# Nanobody mutations against a Flavobacteriia GNAT family N-acetyltransferase

Target: MKVPTKGTAYADKELNNMYQAYSVPRSKYFVVEFGDQILGGAGIMPLNREAENICELQKMYLHPKARGKGVGSNLLKLCLSFARENNFSLCYLETMPYMLDAQELYRKNGFVYINKPMGDTGHYSCSVWMTKEL

Starting nanobody: QVQLVESGGGLVQPGRSLRLSCAASGYTVGEHYMAWYRQAPGKQRELVASISKRGRINYADSVKGRFTISRDNGKNTVYLQMNSLKPEDTAVYYCNVRAYNYWGQGTQVTVSS

The predicted pose of the binder on its target:
């Protein structure tokens, strides 16, 4: 599932795909609304070895209009609260080396780097991995 | 540098008990998701028990009610109390800091009459 790449709002088709993807148990996608537009979002999904109670933070996106107002941090905190409420003990994410602002946001919210991926998440181009204790 | 040292394994008869210890250095066990895994010959490594930073505990169905995971933050050690041991519990038991994917060398538990 893809997120917008140009800082445009989500289209209705992209929103429907997100609802379908996050219909599995213990998953949720949160969106950022501004007027009648969706300007960002992030989701929580169980990681492959569900018995370990590890989740993955996925599809983090924030339109430039929504940046700089603490929205990213609030969105991340909502995801982490959902993860705790659903009995996940560790949150994992993958990102790109060049996404420095995102990495800073994650570090400020207690994520730490790890040196190997945790699971087969299908994110073929990601080479930065982080975790947060819940 | 993180190190994990498991101890307490051995050969015991069915129905007996063992207590495994996982002594850690280089990090604080109370700040991390800690887990015990086991691996029998020819099988995949499987989760046995885990304890989260906030104290949430999980057990594999096959050991629920017989095994207890705990930790002592003052000794920086995680324990696995294994009661009512069965031959099926025979395996090498590993301690793990999941966030860093660090594993100890393991301790052998053999349950045999």
């Amino acid at each position: 599932m893809k997120v917008p790449t140009k800082g445009t709002a989500y289209a209705d088709k992209e929103l429907n795909n997100m609802y379908q993807a996050y219909s599995v148990p213990r998953s949720k996608y949160f969106v950022v609304e501004f007027g009648d537009q969706i300007l960002g979002g992030a989701g929580i999904m169980p990681l492959n070895r569900e018995a370990e109670n590890i989740c993955e933070l996925q599809k983090m996106y924030l339109h430039p209009k929504a940046r700089g107002k603490g929205v990213g941090s609030n969105l991340l905190k909502l995801c982490l609260s959902f993860a705790r409420e659903n009995n996940f003990s560790l949150c994992y994410l993958e990102t790109m080396p060049y996404m420095l602002d995102a990495q800073e946001l994650y570090r400020k919210n207690g994520f730490v780097y790890i040196n190997k991926p945790m699971g087969d998440t299908g994110h073929y181009s990601c080479s930065v991995w982080m975790t947060k204790e819940l | 540098q993180v190190q994990l040292v498991e101890s307490g394994g051995g050969l015991v008869q069915p129905g007996r008990s063992l207590r495994l210890s996982c002594a850690a250095s280089g990090y604080t066990v109370g700040e991390h998701y800690m887990a015990w895994y086991r691996q029998a010959p020819g099988k995949q490594r499987e989760l046995v028990a885990s304890i989260s930073k906030r104290g949430r505990i999980n057990y594999a169905d096959s050991v629920k009610g017989r095994f207890t995971i705990s930790r002592d933050n003052g000794k920086n050690t995680v324990y696995l109390q294994m009661n009512s041991l069965k031959p099926e519990d025979t395996a090498v038991y590993y301690c793990n800091v999941r966030a860093y994917n660090y594993w100890g060398q393991g301790t052998q538990v053999t349950v045999s009459s």

The site spans the target's A51–I54, R84–L90, I114–M118 and T131–L134, mostly loops and strands. It offers the acidic E52 and E133, the basic R84 and K116, and hydrophobic side chains such as I54, L90 and M118. Nanobody numbering is sequential along the chain, and mutations always refer to the nanobody.

All structures and outcomes here are computed rather than measured, with each effect judged by comparing how predicted interfaces score.

## H32I

H32 in CDR1 packs against the target's E133 and hydrogen-bonds to it. With isoleucine, predicted affinity falls sharply. No reliable pose emerges, but a branched aliphatic group may be a poor substitute for a flat ring beside this carboxylate.

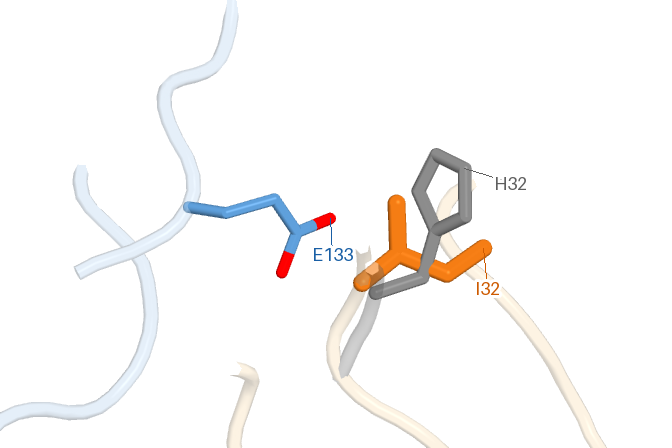
H32I overlaid on the earlier pose near target E133, with the old side chain gray, the new one orange and target residues blue. The close-ups each come from a single predicted structure, whose polar contacts are dashed; the text follows the consensus of the predictions, so the two can differ.

## Y100R

Y100 in CDR3 rests on the target's V112. Arginine leaves predicted affinity essentially unchanged. It keeps that contact, while the binder's A99 gains a backbone hydrogen bond to target T131 and its N101 meets target K116. The ring appears dispensable, and the starting nanobody remains the working design.

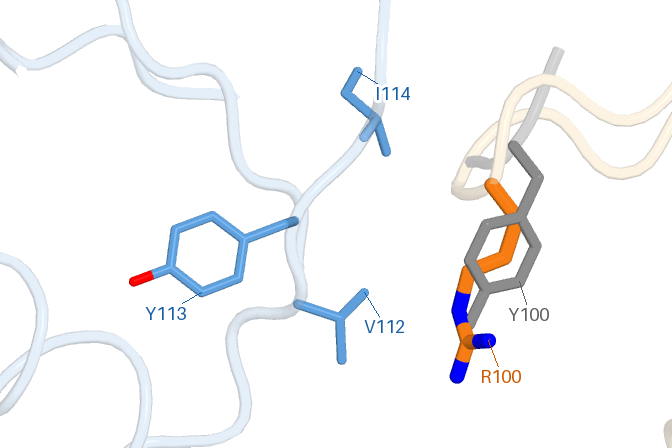
Y100R beside target V112, Y113 and I114.

## Y33R

Y33 in CDR1 packs on target S89 and hydrogen-bonds to the backbone of target E52, while its own backbone bonds to target E133. The arginine variant is far inferior by the score and cannot be placed with confidence. Despite the acidic surroundings, a flexible cation probably cannot fill the ring's place.

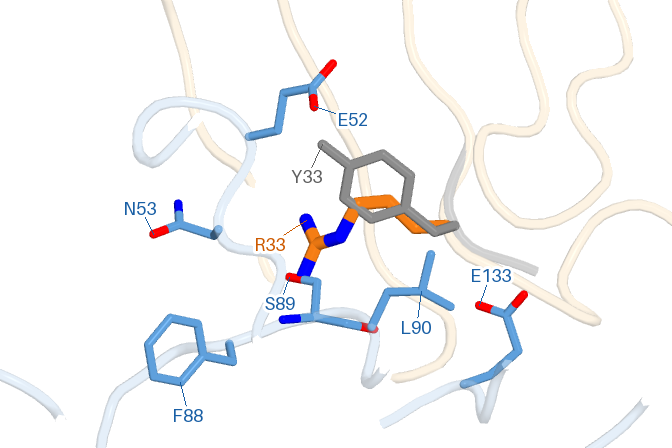
Y33R overlaid on the earlier pose near target E52, S89 and E133.

## R98K

R98 in CDR3 forms a salt bridge with the target's E52, packs on its I54, L90 and M118, and lies near its like-charged R49. Predicted affinity is lower with lysine, and the pose is uncertain. Since the charge is preserved, arginine's reach and broad guanidinium group probably matter.

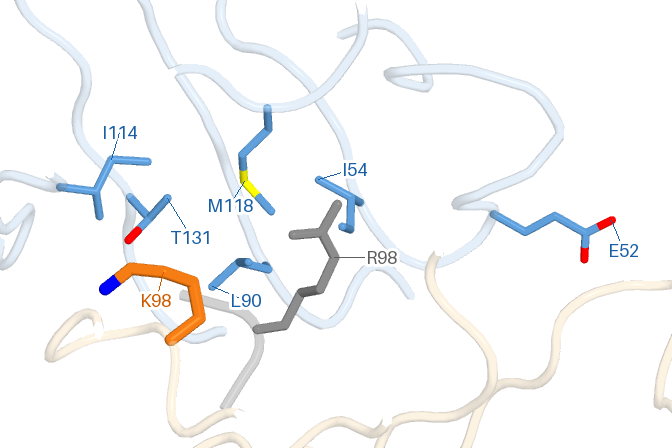
R98K among target E52, I54, L90 and M118.

## K53R

K53 in CDR2 lies against the target's E133. Arginine brings a steep fall in predicted affinity and leaves no dependable pose. The larger head group may not fit, though the contacts do not establish this.

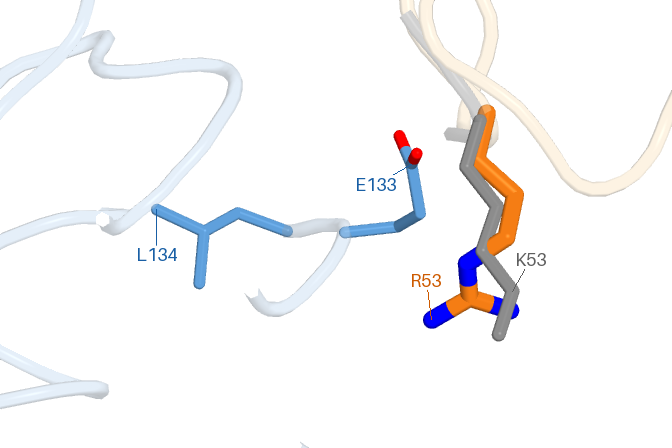
K53R overlaid on the earlier pose near target E133 and L134.

## K53R, R98N, A99L and N101D

Besides K53 and R98, this variant changes two more CDR3 residues: A99, which packs on target L90, and N101, which grazes target K116. It is far inferior by the score, with no trustworthy pose. K53R is damaging alone and asparagine cannot form R98's salt bridge, but the individual effects cannot be separated.

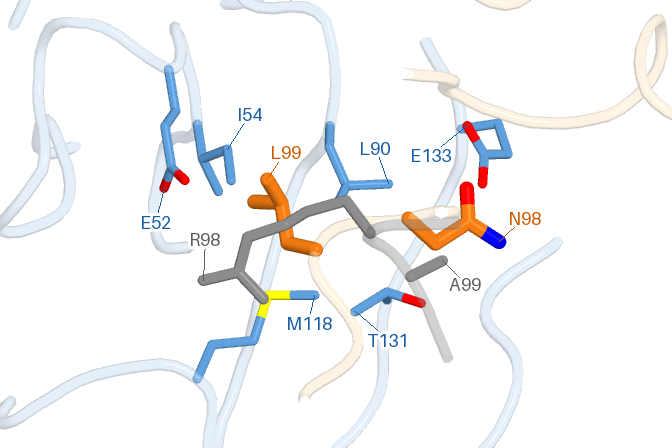
R98N and A99L overlaid on the earlier pose near target E52, L90 and M118.

## R56I

R56 in CDR2 packs on the target's N87 and hydrogen-bonds to the backbone of its R84 and F88. Predicted affinity rises with isoleucine, and this variant becomes the working design.

I56 keeps the N87 packing. The binder's R54 now bonds to the backbone of target F88 and L134, and its charge is no longer close to target R84. Removing one of two neighboring arginines may let the other settle against the target.

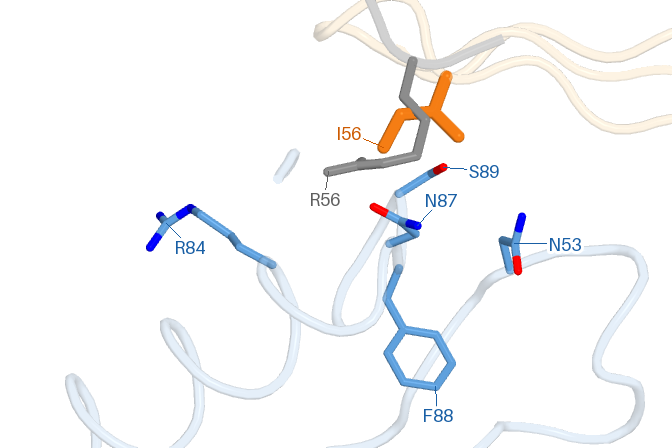
R56I beside target R84, N87 and F88.

## N58S

N58 in CDR2 hydrogen-bonds to the backbone of target A51. With serine, the score is about level. S58 keeps that bond and adds one to target N53, suggesting that either small polar residue serves. The mutation is not kept here.

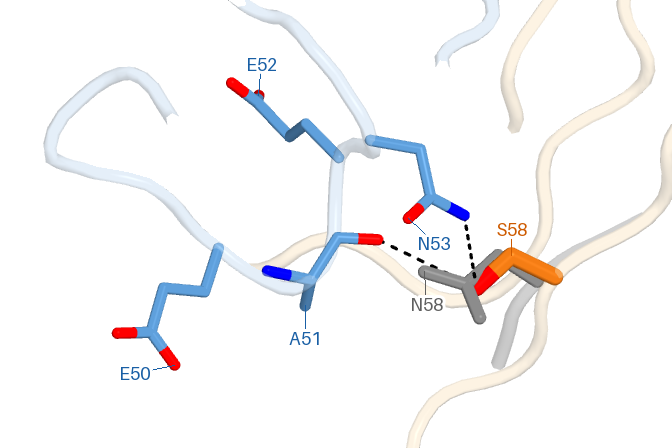
N58S beside target A51, E52 and N53.

## Y33K, S52D, R54N and Y100V

The binder's Y33 and S52 both touch target S89, its R54 packs on target R84 and L134 and bonds to nearby backbone, and its Y100 rests on target V112. Predicted affinity is much lower with all four replaced, and no convincing pose forms. Losing Y33's ring and R54's reach are plausible causes, though neither is isolated.

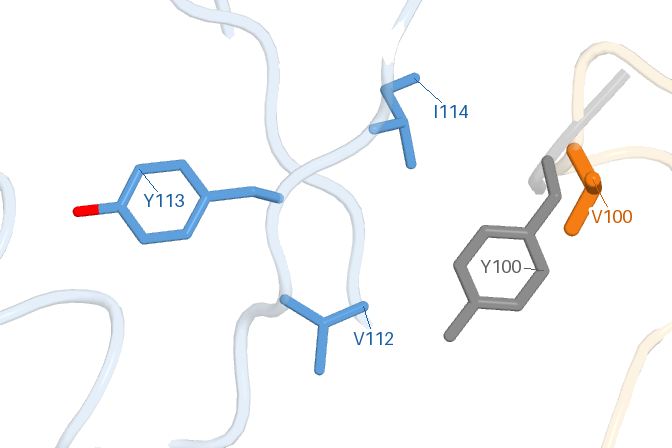
Y100V overlaid on the earlier pose near target V112, Y113 and I114.

## S52G

The binder's S52, in CDR2, packs against the target's S89. Glycine is superior by the score and joins R56I in the working design.

G52 itself hardly contacts S89, but the binder's Y33 gains packing on target L90. Its R54 also bonds to the backbone of target R84, although their like charges are close again. Removing the side chain probably lets its neighbors seat better.

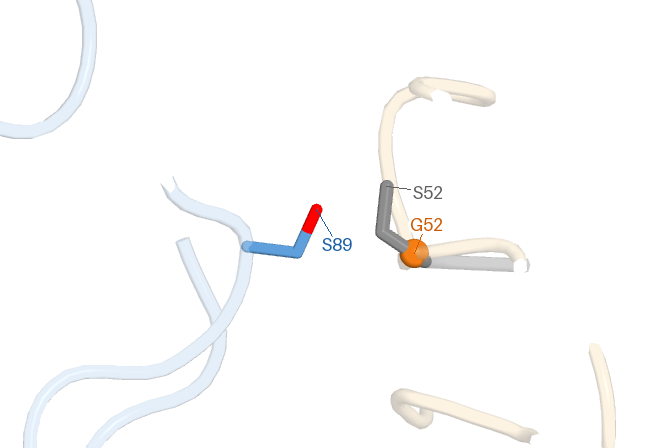
S52G beside target S89.

## H32Y, N58S, Y100L and N101Q

In the working design, H32 bonds to target E133, N58 only brushes target A51–N53, Y100 packs on target V112 and I114, and N101 grazes target K116. Together, the mutations raise predicted affinity, and all four are carried forward.

Q101 packs on target I114 and K116 and hydrogen-bonds to the backbone of N115 and K116, plausibly through its extra length. S58 bonds to the backbone of target A51. Y32 packs on E133 without a hydrogen bond, so a ring may matter more there than the bond. L100 has no stable contact, and the binder's A99 loses its packing on target L90 and T131. No single mutation can be credited.

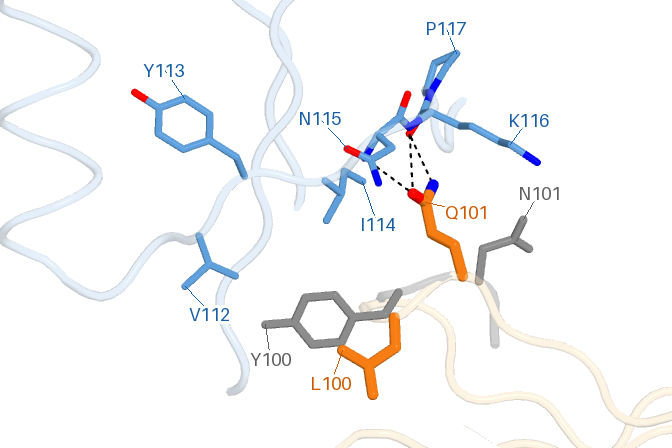
N101Q and Y100L beside target V112, I114, N115 and K116.

## S50R

S50 in CDR2 makes only slight contact with the target's E52. Predicted affinity falls steeply with arginine, and no reliable pose remains. A salt bridge might seem available, but the binder's Y33, Y37, L47 and R98 already surround E52, probably leaving too little room.

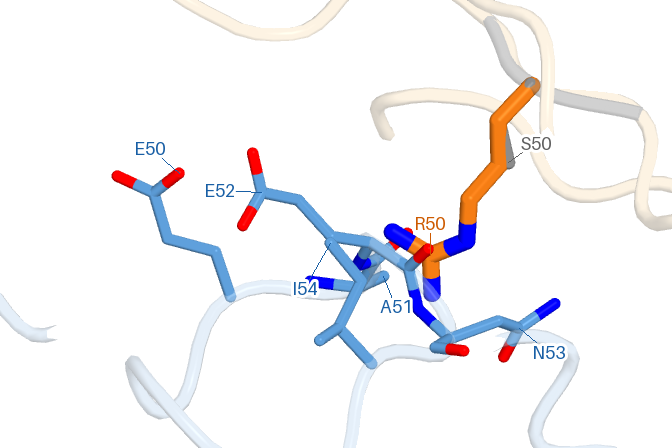
S50R overlaid on the earlier pose near target A51, E52 and N53.

## Y32E, R54W, I56L and R98M

The binder's Y32 packs on target E133, R54 on target R84 and L134, and I56 on target N87, while R98 pairs with target E52. This combination is far inferior by the score and has no well-defined pose. Placing an acid beside E133 and removing both arginines' polar contacts could each contribute.

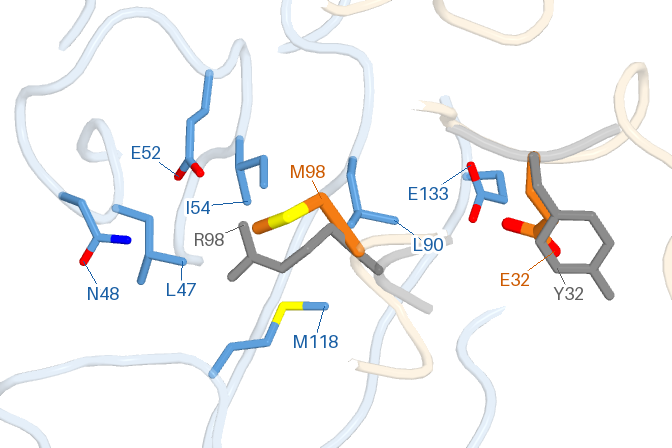
R98M and Y32E overlaid on the earlier pose near target E52, M118 and E133.

## Q101D

Q101 packs on the target's I114 and K116 and bonds to the backbone of its N115 and K116. Predicted affinity holds roughly steady with aspartate. D101 still packs on K116 and forms a salt bridge with it, which may offset the lost hydrogen bonds and I114 contact. The working design keeps glutamine.

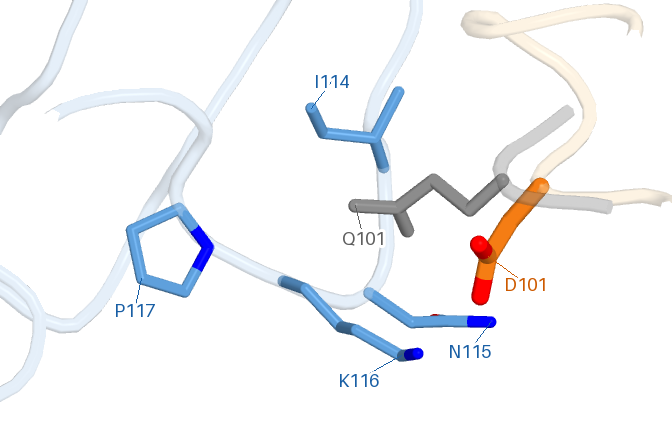
Q101D beside target I114, N115 and K116.

## Y33H, S50Y, G52K and I56T

The binder's Y33 now packs on target E52, I54, S89 and L90. Its S50 and G52 skim target E52 and S89 respectively, and its I56 rests on target N87. Replacing all four makes predicted affinity much lower.

The pose shifts: H33 contacts only target E133, Y50 packs on target S89, K52 bonds to the backbone of target L134, and T56 has no lasting contact. The binder's R98 and A99 gain hydrogen bonds, but its R54 loses target R84 and F88. Added bulk at binder positions 50 and 52 may displace the loop.

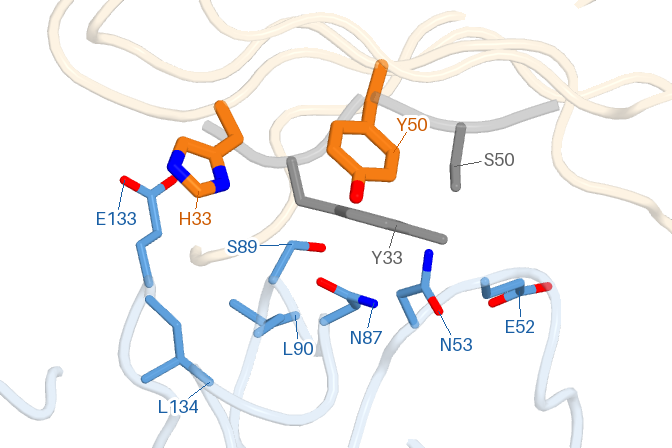
Y33H and S50Y near target E52, S89, L90 and E133.

## R98K

In the current working design, R98 forms its salt bridge with target E52 and packs on target I54 and M118. With lysine, predicted affinity falls sharply. K98 packs on target L90 and M118 but loses E52 and I54, supporting the inference that this position needs arginine's geometry as well as its charge.

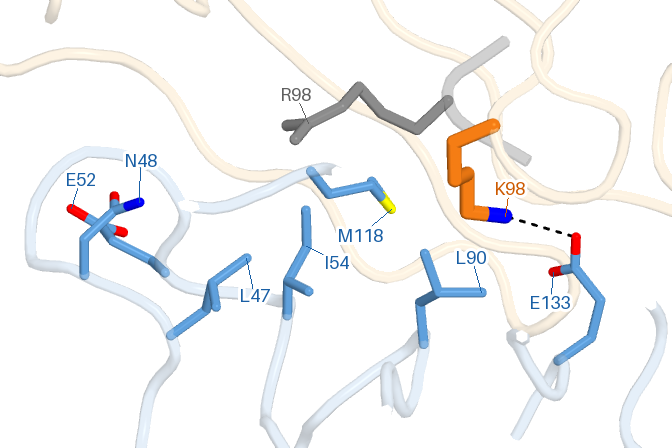
R98K among target E52, I54, L90 and M118.

## The final design and what the target wants

The best design overall carries H32Y, S52G, R56I, N58S, Y100L and N101Q. It is far superior to the start by the score, and its predicted interface is confident.

Final nanobody: QVQLVESGGGLVQPGRSLRLSCAASGYTVGEYYMAWYRQAPGKQRELVASIGKRGIISYADSVKGRFTISRDNGKNTVYLQMNSLKPEDTAVYYCNVRALQYWGQGTQVTVSS

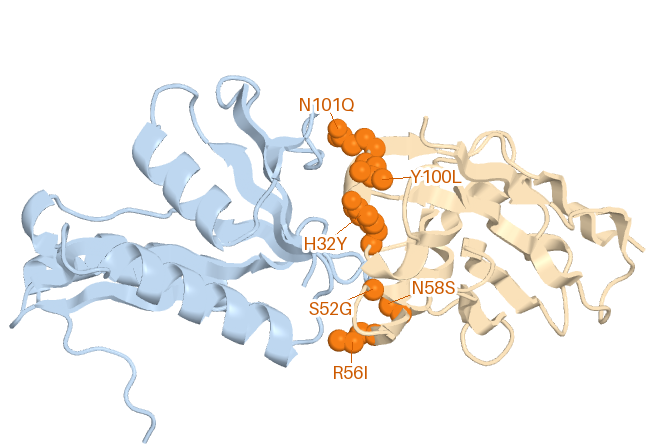
The final complex, with the target pale blue, the binder pale orange and side chains that differ from the start as orange spheres.

The predictions favor a binder that surrounds the target's E52, with arginine at 98 for the salt bridge, tyrosine at 33 for broad packing and a backbone bond, and framework Y37 and L47 alongside. Against target E133, they favor a ring at binder position 32 and lysine at 53.

In CDR2, they favor small residues at 50 and 52, with glycine preferred at 52, and isoleucine over arginine at 56 against target N87. The binder's R54 anchors to the target backbone, though it is never mutated alone. Binder positions 58, 100 and 101 are more tolerant: serine or asparagine suits 58, 100 needs no ring, and glutamine or aspartate at 101 engages target K116.

The changes to avoid are isoleucine at 32, arginine at 33, 50 or 53, and lysine at 98. Although the site contains two prominent glutamates, the predictions reward side chains that fit around them more than added positive charge.